# Mutating a minibinder against a Clostridium botulinum tail component protein

The target was a Clostridium botulinum protein containing a siphovirus-type tail component C-terminal domain. Its site lay along an exposed β-strand edge, flanked by hydrophobic and charged side chains.

Target sequence: MGHREPSLIVNVLNNGQVKTGMIIEFFARGTLSNPSLFNVNTREFIKINKGMAAGEKFIRNTNVGKKKILQNLNCIGTDILNYLDIVGGGDTFLQLDVGDNLFRYNADSNLDNLEINIYFSPQYLGV

The starting minibinder, 75 residues long: QARYTITEPERQRRVRSDNFEGILQLARARDPSGPALFVQFLHRDPSGEYHLTARPIRSEAEFDAAFDEFVRRRQ

Predicted complex (target, then binder):
Amino acid sequence: MGHREPSLIVNVLNNGQVKTGMIIEFFARGTLSNPSLFNVNTREFIKINKGMAAGEKFIRNTNVGKKKILQNLNCIGTDILNYLDIVGGGDTFLQLDVGDNLFRYNADSNLDNLEINIYFSPQYLGV
Amino acid sequence: QARYTITEPERQRRVRSDNFEGILQLARARDPSGPALFVQFLHRDPSGEYHLTARPIRSEAEFDAAFDEFVRRRQ
Repeated sequence: MGHREPSLIVNVLNNGQVKTGMIIEFFARGTLSNPSLFNVNTREFIKINKGMAAGEKFIRNTNVGKKKILQNLNCIGTDILNYLDIVGGGDTFLQLDVGDNLFRYNADSNLDNLEINIYFSPQYLGV
Repeated sequence: QARYTITEPERQRRVRSDNFEGILQLARARDPSGPALFVQFLHRDPSGEYHLTARPIRSEAEFDAAFDEFVRRRQ
């Protein structure tokens, strides 16, 4: 049963010296619902229980001090943090551990329309 | 440096210029109930930040168009 799930798995390698945050952008190329990013090793995740219209972006910044989720359409941001799924341990400030980070991304409907963008900068001690 | 991996890369295409390097990879999912084909693009911008973009595509014919789109968006 579970071995047949659709699987968009990416490896994000943090070749720095410490764990770091990232910016996660869910982009809807067409309508979709409830996008998610799941770390298969740590089982930590972000899921936003909200539908997306075509052209919309949901942006989660997990860097320290940047704890809001933006719904961005036509460059106007709206805070949608209250749509974050926190039941069952969702989004504990999803981070990139040093080394390989394996993520599965998904949507509850119309996964074909979901584009994921991840931005991060490795960090090095003593520099 | 950042590395990227897709489950079953069937095709890849690179871009390199003086201060820009990126790679697009095509992968095939094994689950018949979802998208069959996916692309992943990784590049590093001039500030040293890594950008990963991933999405399904409808057919292999879309691979080169996706490459051109991602390169254009990131430059």

The binder's fourth strand paired with that edge, its Y50, L52 and A54 making backbone hydrogen bonds to target F120, I118 and I116. A binder helix added salt bridges to target R29 and E115.

Every structure and every effect on binding was a computational judgment, not a measurement. Each round mutated the best design so far, the incumbent, and was compared with it.

## Round 1: E49Y, A54K, E69Y

With these mutations, predicted association was strongly disfavored relative to the incumbent, and no reliable binding arrangement emerged. Binder A54 had rested against target Y105, where lysine may have buried a charge. E69Y also removed the acid paired with target R29.

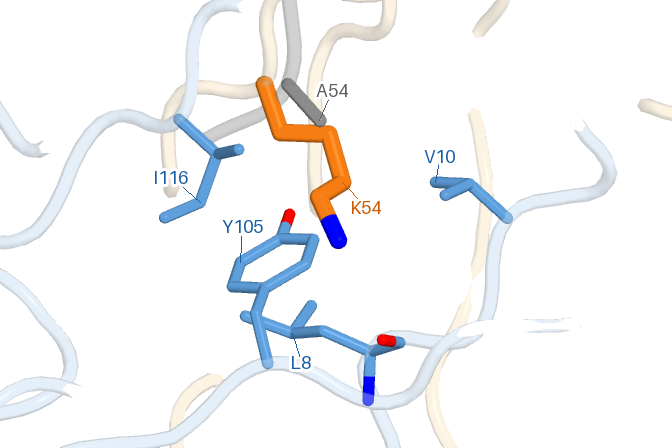
A54K overlaid on the incumbent's pose, with the old side chain gray, the new one orange, and target L8, V10, Y105 and I116 blue. Each close-up shows one of several predicted models, with close polar atoms joined by dashes; the description keeps to bonds found in a majority of the models.

## Round 2: R3V, A54W, R73K

This variant's predicted hold was far weaker, and its placement uncertain. Binder R3 had lacked a steady partner and R73K kept its charge, so suspicion fell on tryptophan, perhaps too bulky for alanine's place beside target Y105.

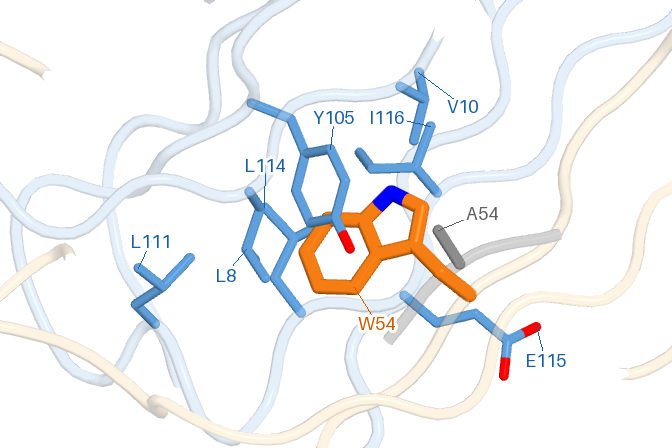
A54W overlaid on the incumbent's pose, near target V10, Y105 and I116.

## Round 3: P35A, F38I, R73F

The computed verdict was essentially no change, and the incumbent stayed. Binder I38 still met target L8, but A35 left target L111, and positions 55 and 73 lost their salt bridges to target E115. Those lost contacts appeared dispensable here.

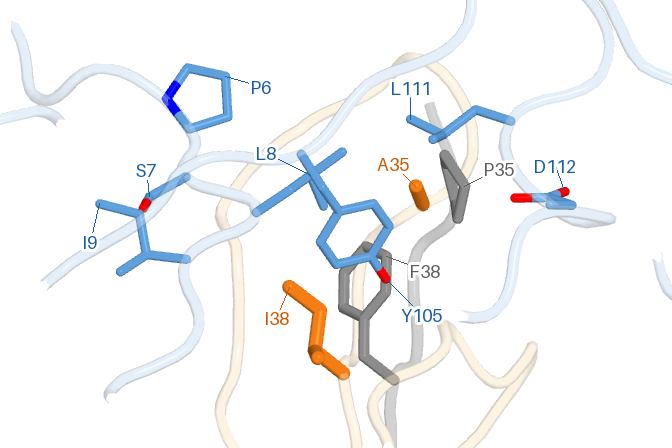
F38I and P35A near target L8, Y105 and L111.

## Round 4: R3Y, D31Y, Q40V

Predicted binding fell sharply, leaving no trustworthy model of the complex. Binder D31 had lain along target R4, E5 and P6, hydrogen-bonding to the E5 backbone. Losing that bond may have mattered, as the other two positions had made little contact.

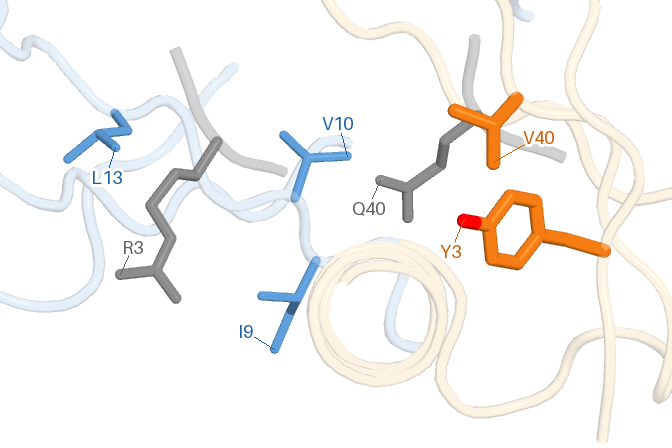
R3Y and Q40V overlaid on the incumbent's pose, near target I9, V10 and L13.

## Round 5: T5Y, H51Q, L52M

Modelled target engagement was reduced. Binder Q51 gained a hydrogen bond to target Y119 and M52 reached target V12, while binder E49 slipped off target F120. These contacts did not clearly explain the decline.

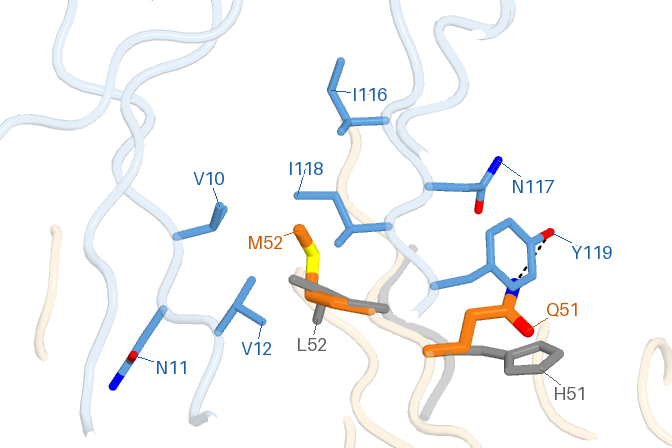
L52M and H51Q near target V10, V12, I118 and Y119.

## Round 6: Y4F, H51D, R74H

Association was computed to be heavily disfavored, with no dependable pose. Binder H51 had leaned on target Y119, and R74 had hydrogen-bonded to target N117. The shorter replacements may have failed to reach these partners.

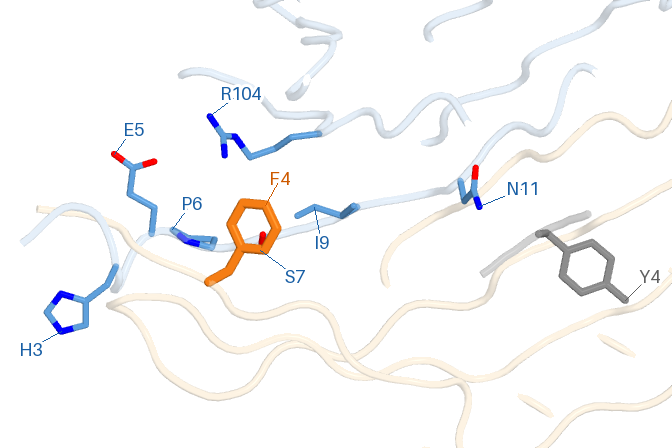
Y4F overlaid on the incumbent's pose, near target S7, I9 and N11.

## Round 7: D31H, H51I, A54F

The binder's modelled hold was weaker. Its F54 kept the backbone bond and touched target V10, Y105 and I116, so a ring could fit. However, binder H31 left the target's N-terminal loop and L52 shifted from target V10 to V12, possibly offsetting any gain.

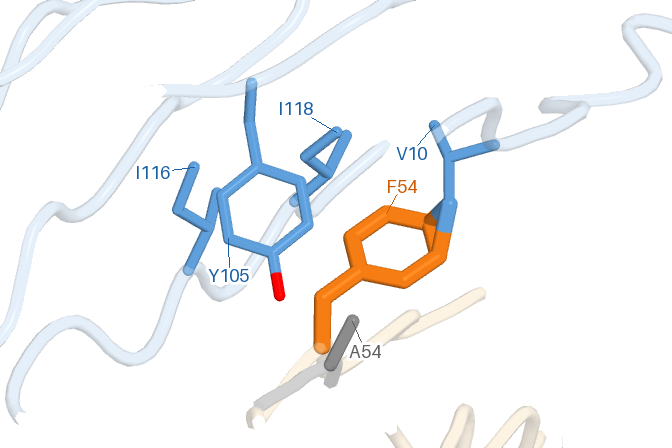
A54F among target V10, Y105, I116 and I118.

## Round 8: A54F, R55K, E69M

The prediction was severe impairment, and the binder could not be placed reliably. Since F54 had allowed a pose before, the other mutations were plausible contributors: binder R55 had lain against target R29 and E115, and E69 had paired with that arginine.

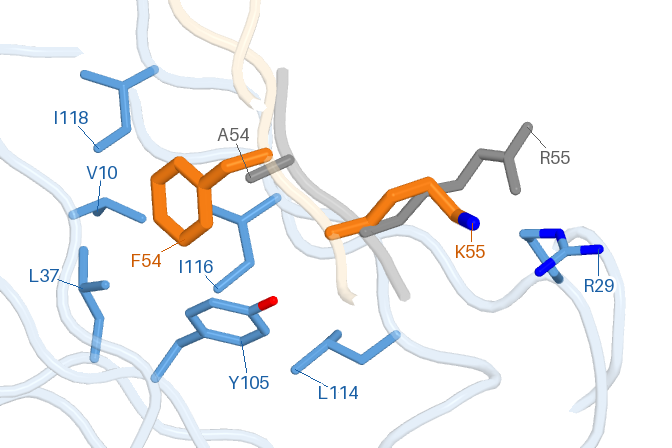
A54F and R55K near target V10, R29 and Y105.

## Round 9: D31S, P32K, F38V

Expected binding dropped steeply, without a settled pose. Binder D31 had held the target's N-terminal loop and F38 had covered target L8. Shrinking both side chains may have loosened this flank.

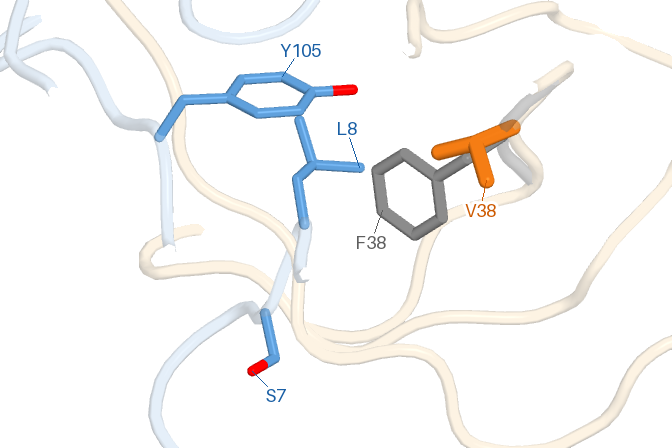
F38V overlaid on the incumbent's pose, near target S7, L8 and Y105.

## Round 10: D31N, Y50I, A54E

Predicted engagement was greatly reduced, and no credible arrangement emerged. Y50I removed a ring that had spanned target F120 and P122, while A54E probably put a charge in nonpolar surroundings.

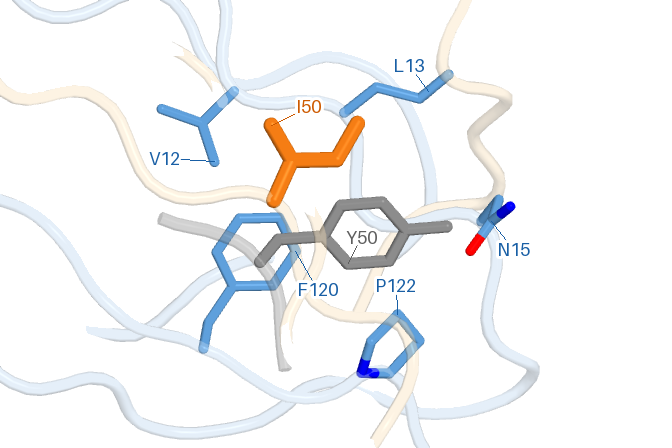
Y50I overlaid on the incumbent's pose, near target F120 and P122.

## Round 11: E49N, L52Y, R55L

Modelled association was much less favorable, and the geometry unresolved. Binder L52 had nestled against target V10 and I118, where tyrosine may have been too large or polar. R55L also removed the charge facing target E115.

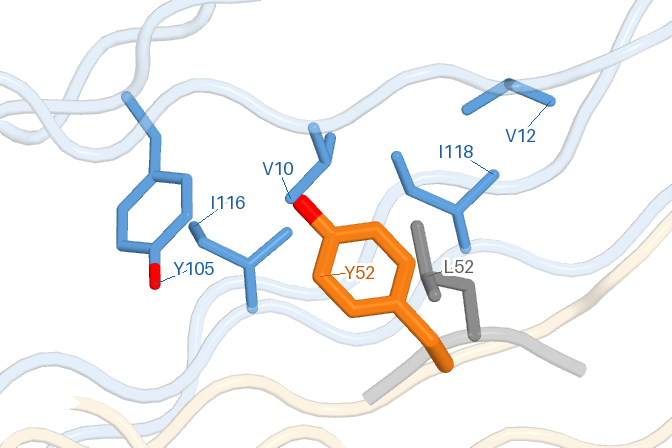
L52Y overlaid on the incumbent's pose, near target V10, V12 and I118.

## Round 12: F38Y, R55N, F70I

The computed hold was far weaker, with no secure placement. F38Y added only a hydroxyl near target L8, and binder F70 had merely grazed target E115. Shortening binder R55 seemed the likelier cause, though it was not isolated.

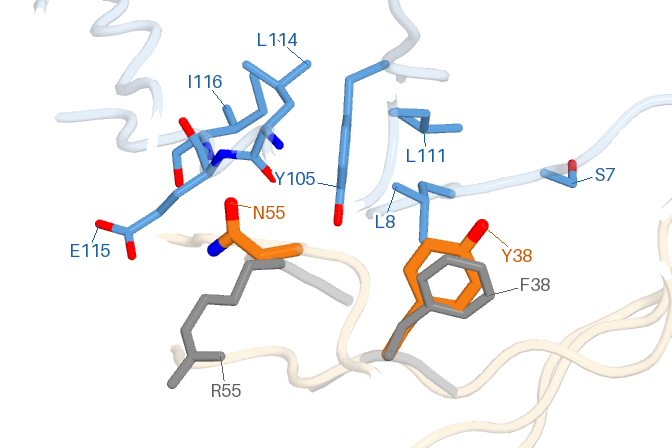
R55N and F38Y overlaid on the incumbent's pose, near target L8, Y105 and E115.

## Round 13: H51I, L52M, R73E

The modelled verdict was a large impairment, although a pose persisted. R73E turned a salt bridge with target E115 into a probably repulsive meeting of acids, and binder M52 exchanged target V10 for V12. New packing elsewhere apparently did not compensate.

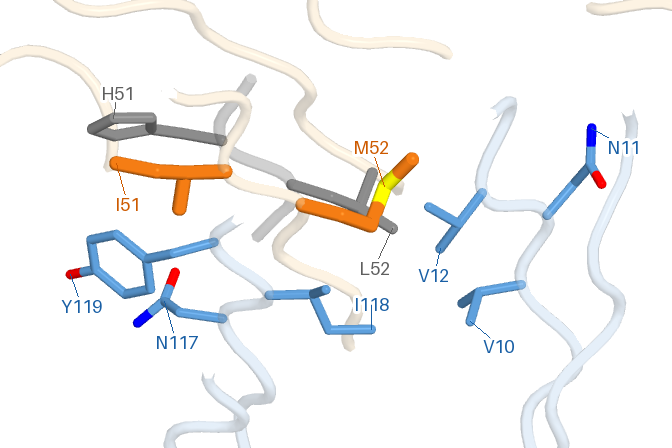
L52M and H51I near target V12, N117, I118 and Y119.

## Round 14: D31A, H51F, T53L

Computed binding went down sharply, and the pose became unreliable. Binder D31 and T53 had hydrogen-bonded to target E5 and N117, respectively. Their nonpolar replacements could not, but the contacts singled out no one mutation.

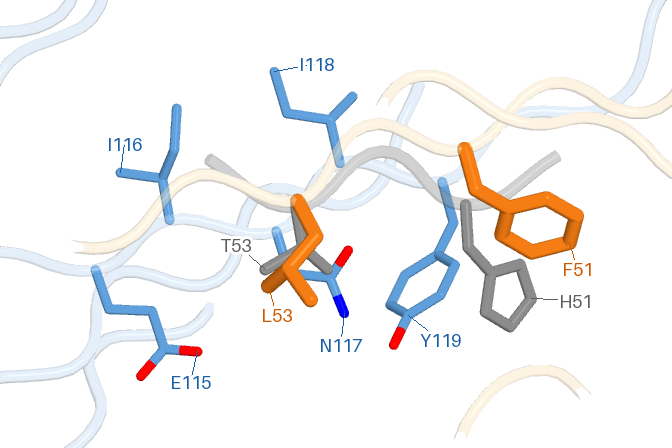
T53L and H51F near target E115, N117 and Y119.

## Round 15: A2T, I6F, R55L

Engagement was predicted to be much reduced, with no convincing complex. Binder A2 had no steady contact and I6 only brushed target I9, which again suggested a need for binder R55.

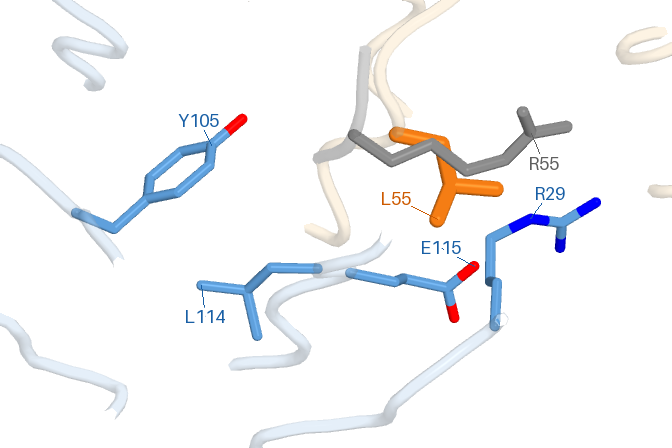
R55L overlaid on the incumbent's pose, near target R29, Y105 and E115.

## Round 16: R3E, Y4W, Q40L

Predicted association was disfavored relative to the incumbent. Binder W4 and L40 gained packing against target I9 and V10, while E69 lost its salt bridge to target R29. Why this exchange fared worse was unclear.

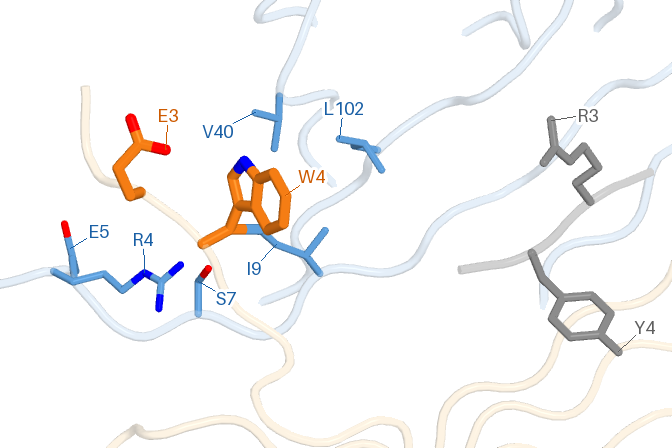
Y4W and R3E near target R4, E5 and I9, with the incumbent overlaid on the new pose.

## Round 17: R3H, E49L, A54V

The predicted hold was stronger, and all three mutations passed into a new incumbent. Binder V54 reached target V10 as well as Y105, plausibly filling space that alanine had left. Binder L49 kept the contacts with target Y119 and F120, offering those rings a nonpolar partner, and binder H3 met target L13.

Binder H51 also gained hydrogen bonds to target N117 and Y119, although L52 left target V10 and E69 lost its bridge to target R29. No single mutation could be credited.

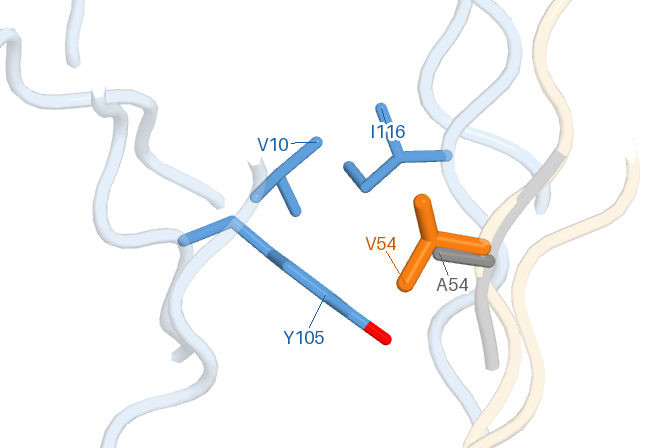
A54V among target V10, Y105 and I116.

## Round 18: S33T, F38Q, T53I

The computed verdict was improvement, and these mutations were also carried forward. Binder Q38 stayed against target L8 while its amide hydrogen-bonded to target Y105 and the I9 backbone, which phenylalanine's ring could not do. Binder T33 reached target R4.

Binder I53 gave up threonine's hydrogen bond but still lay against target E115 and N117; its β-branched shape probably suited the strand. The gain belonged to the set.

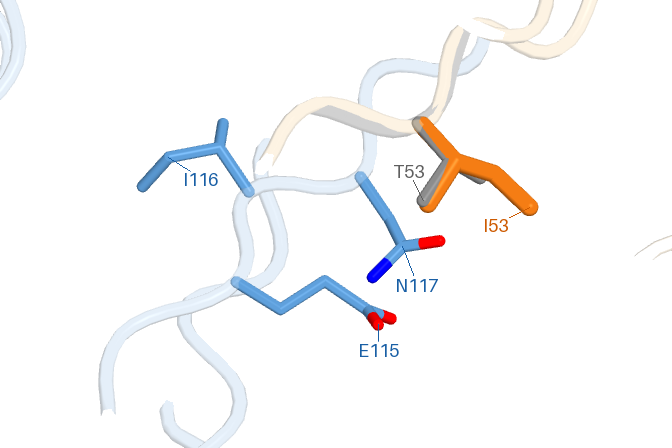
T53I beside target E115, I116 and N117.

## Round 19: D31R, P32Y, P56W

Predicted binding fell far below the incumbent's, and the pose shifted. Binder P56 had fitted against target L8, Y105 and D112, whereas tryptophan, perhaps too large, kept only L8. Binder position 31 lost the incumbent's hydrogen bond to target S7, and Q38 lost its bond to target Y105.

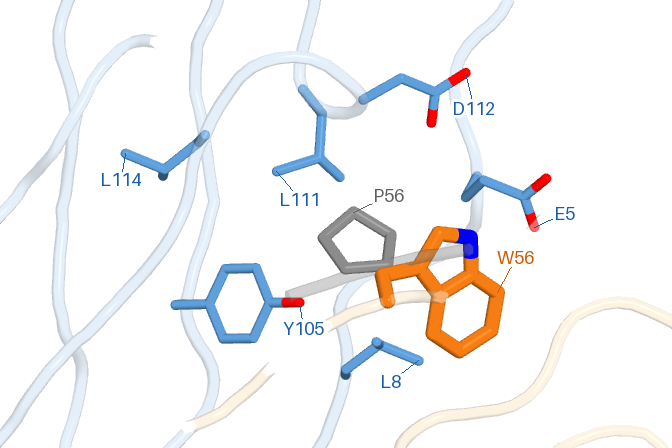
P56W near target L8, Y105 and D112.

## The resulting design

The best design came from round 18. It carried R3H, S33T, F38Q, E49L, T53I and A54V, and was predicted to bind far better than the start.

Final sequence: QAHYTITEPERQRRVRSDNFEGILQLARARDPTGPALQVQFLHRDPSGLYHLIVRPIRSEAEFDAAFDEFVRRRQ

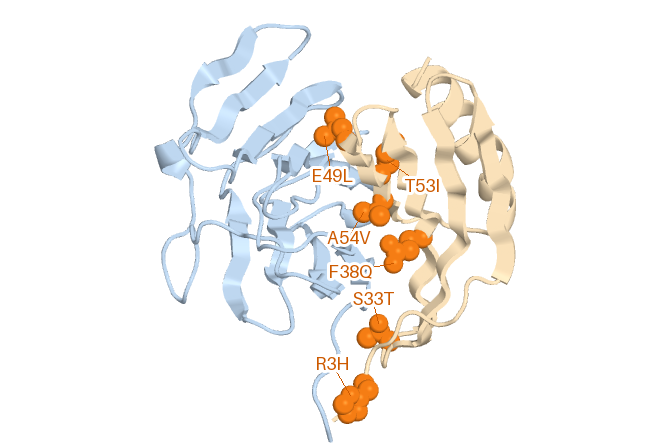
The final complex, with the target pale blue, the binder pale orange and the mutated side chains as orange spheres.

## What the target wants

The predictions favored a binder strand paired with target I116, I118 and F120 through positions 54, 52 and 50. Its best version had leucine at 49 and 52, tyrosine at 50, hydrogen-bonding histidine at 51, and β-branched hydrophobic residues at 53 and 54. Arginine at 55 and compact proline at 56 completed it, while glutamine at 38 combined packing with hydrogen bonds.

The predictions disfavored variants with charged or aromatic residues at binder position 54, tryptophan at 56, an acid at 73 facing target E115, or any tested replacement of binder D31, H51, L52 or R55. Because mutations came in groups, these preferences remained inferences. Extra contacts alone were no guarantee: the favored designs added modest packing and polar bonds around an intact strand pairing.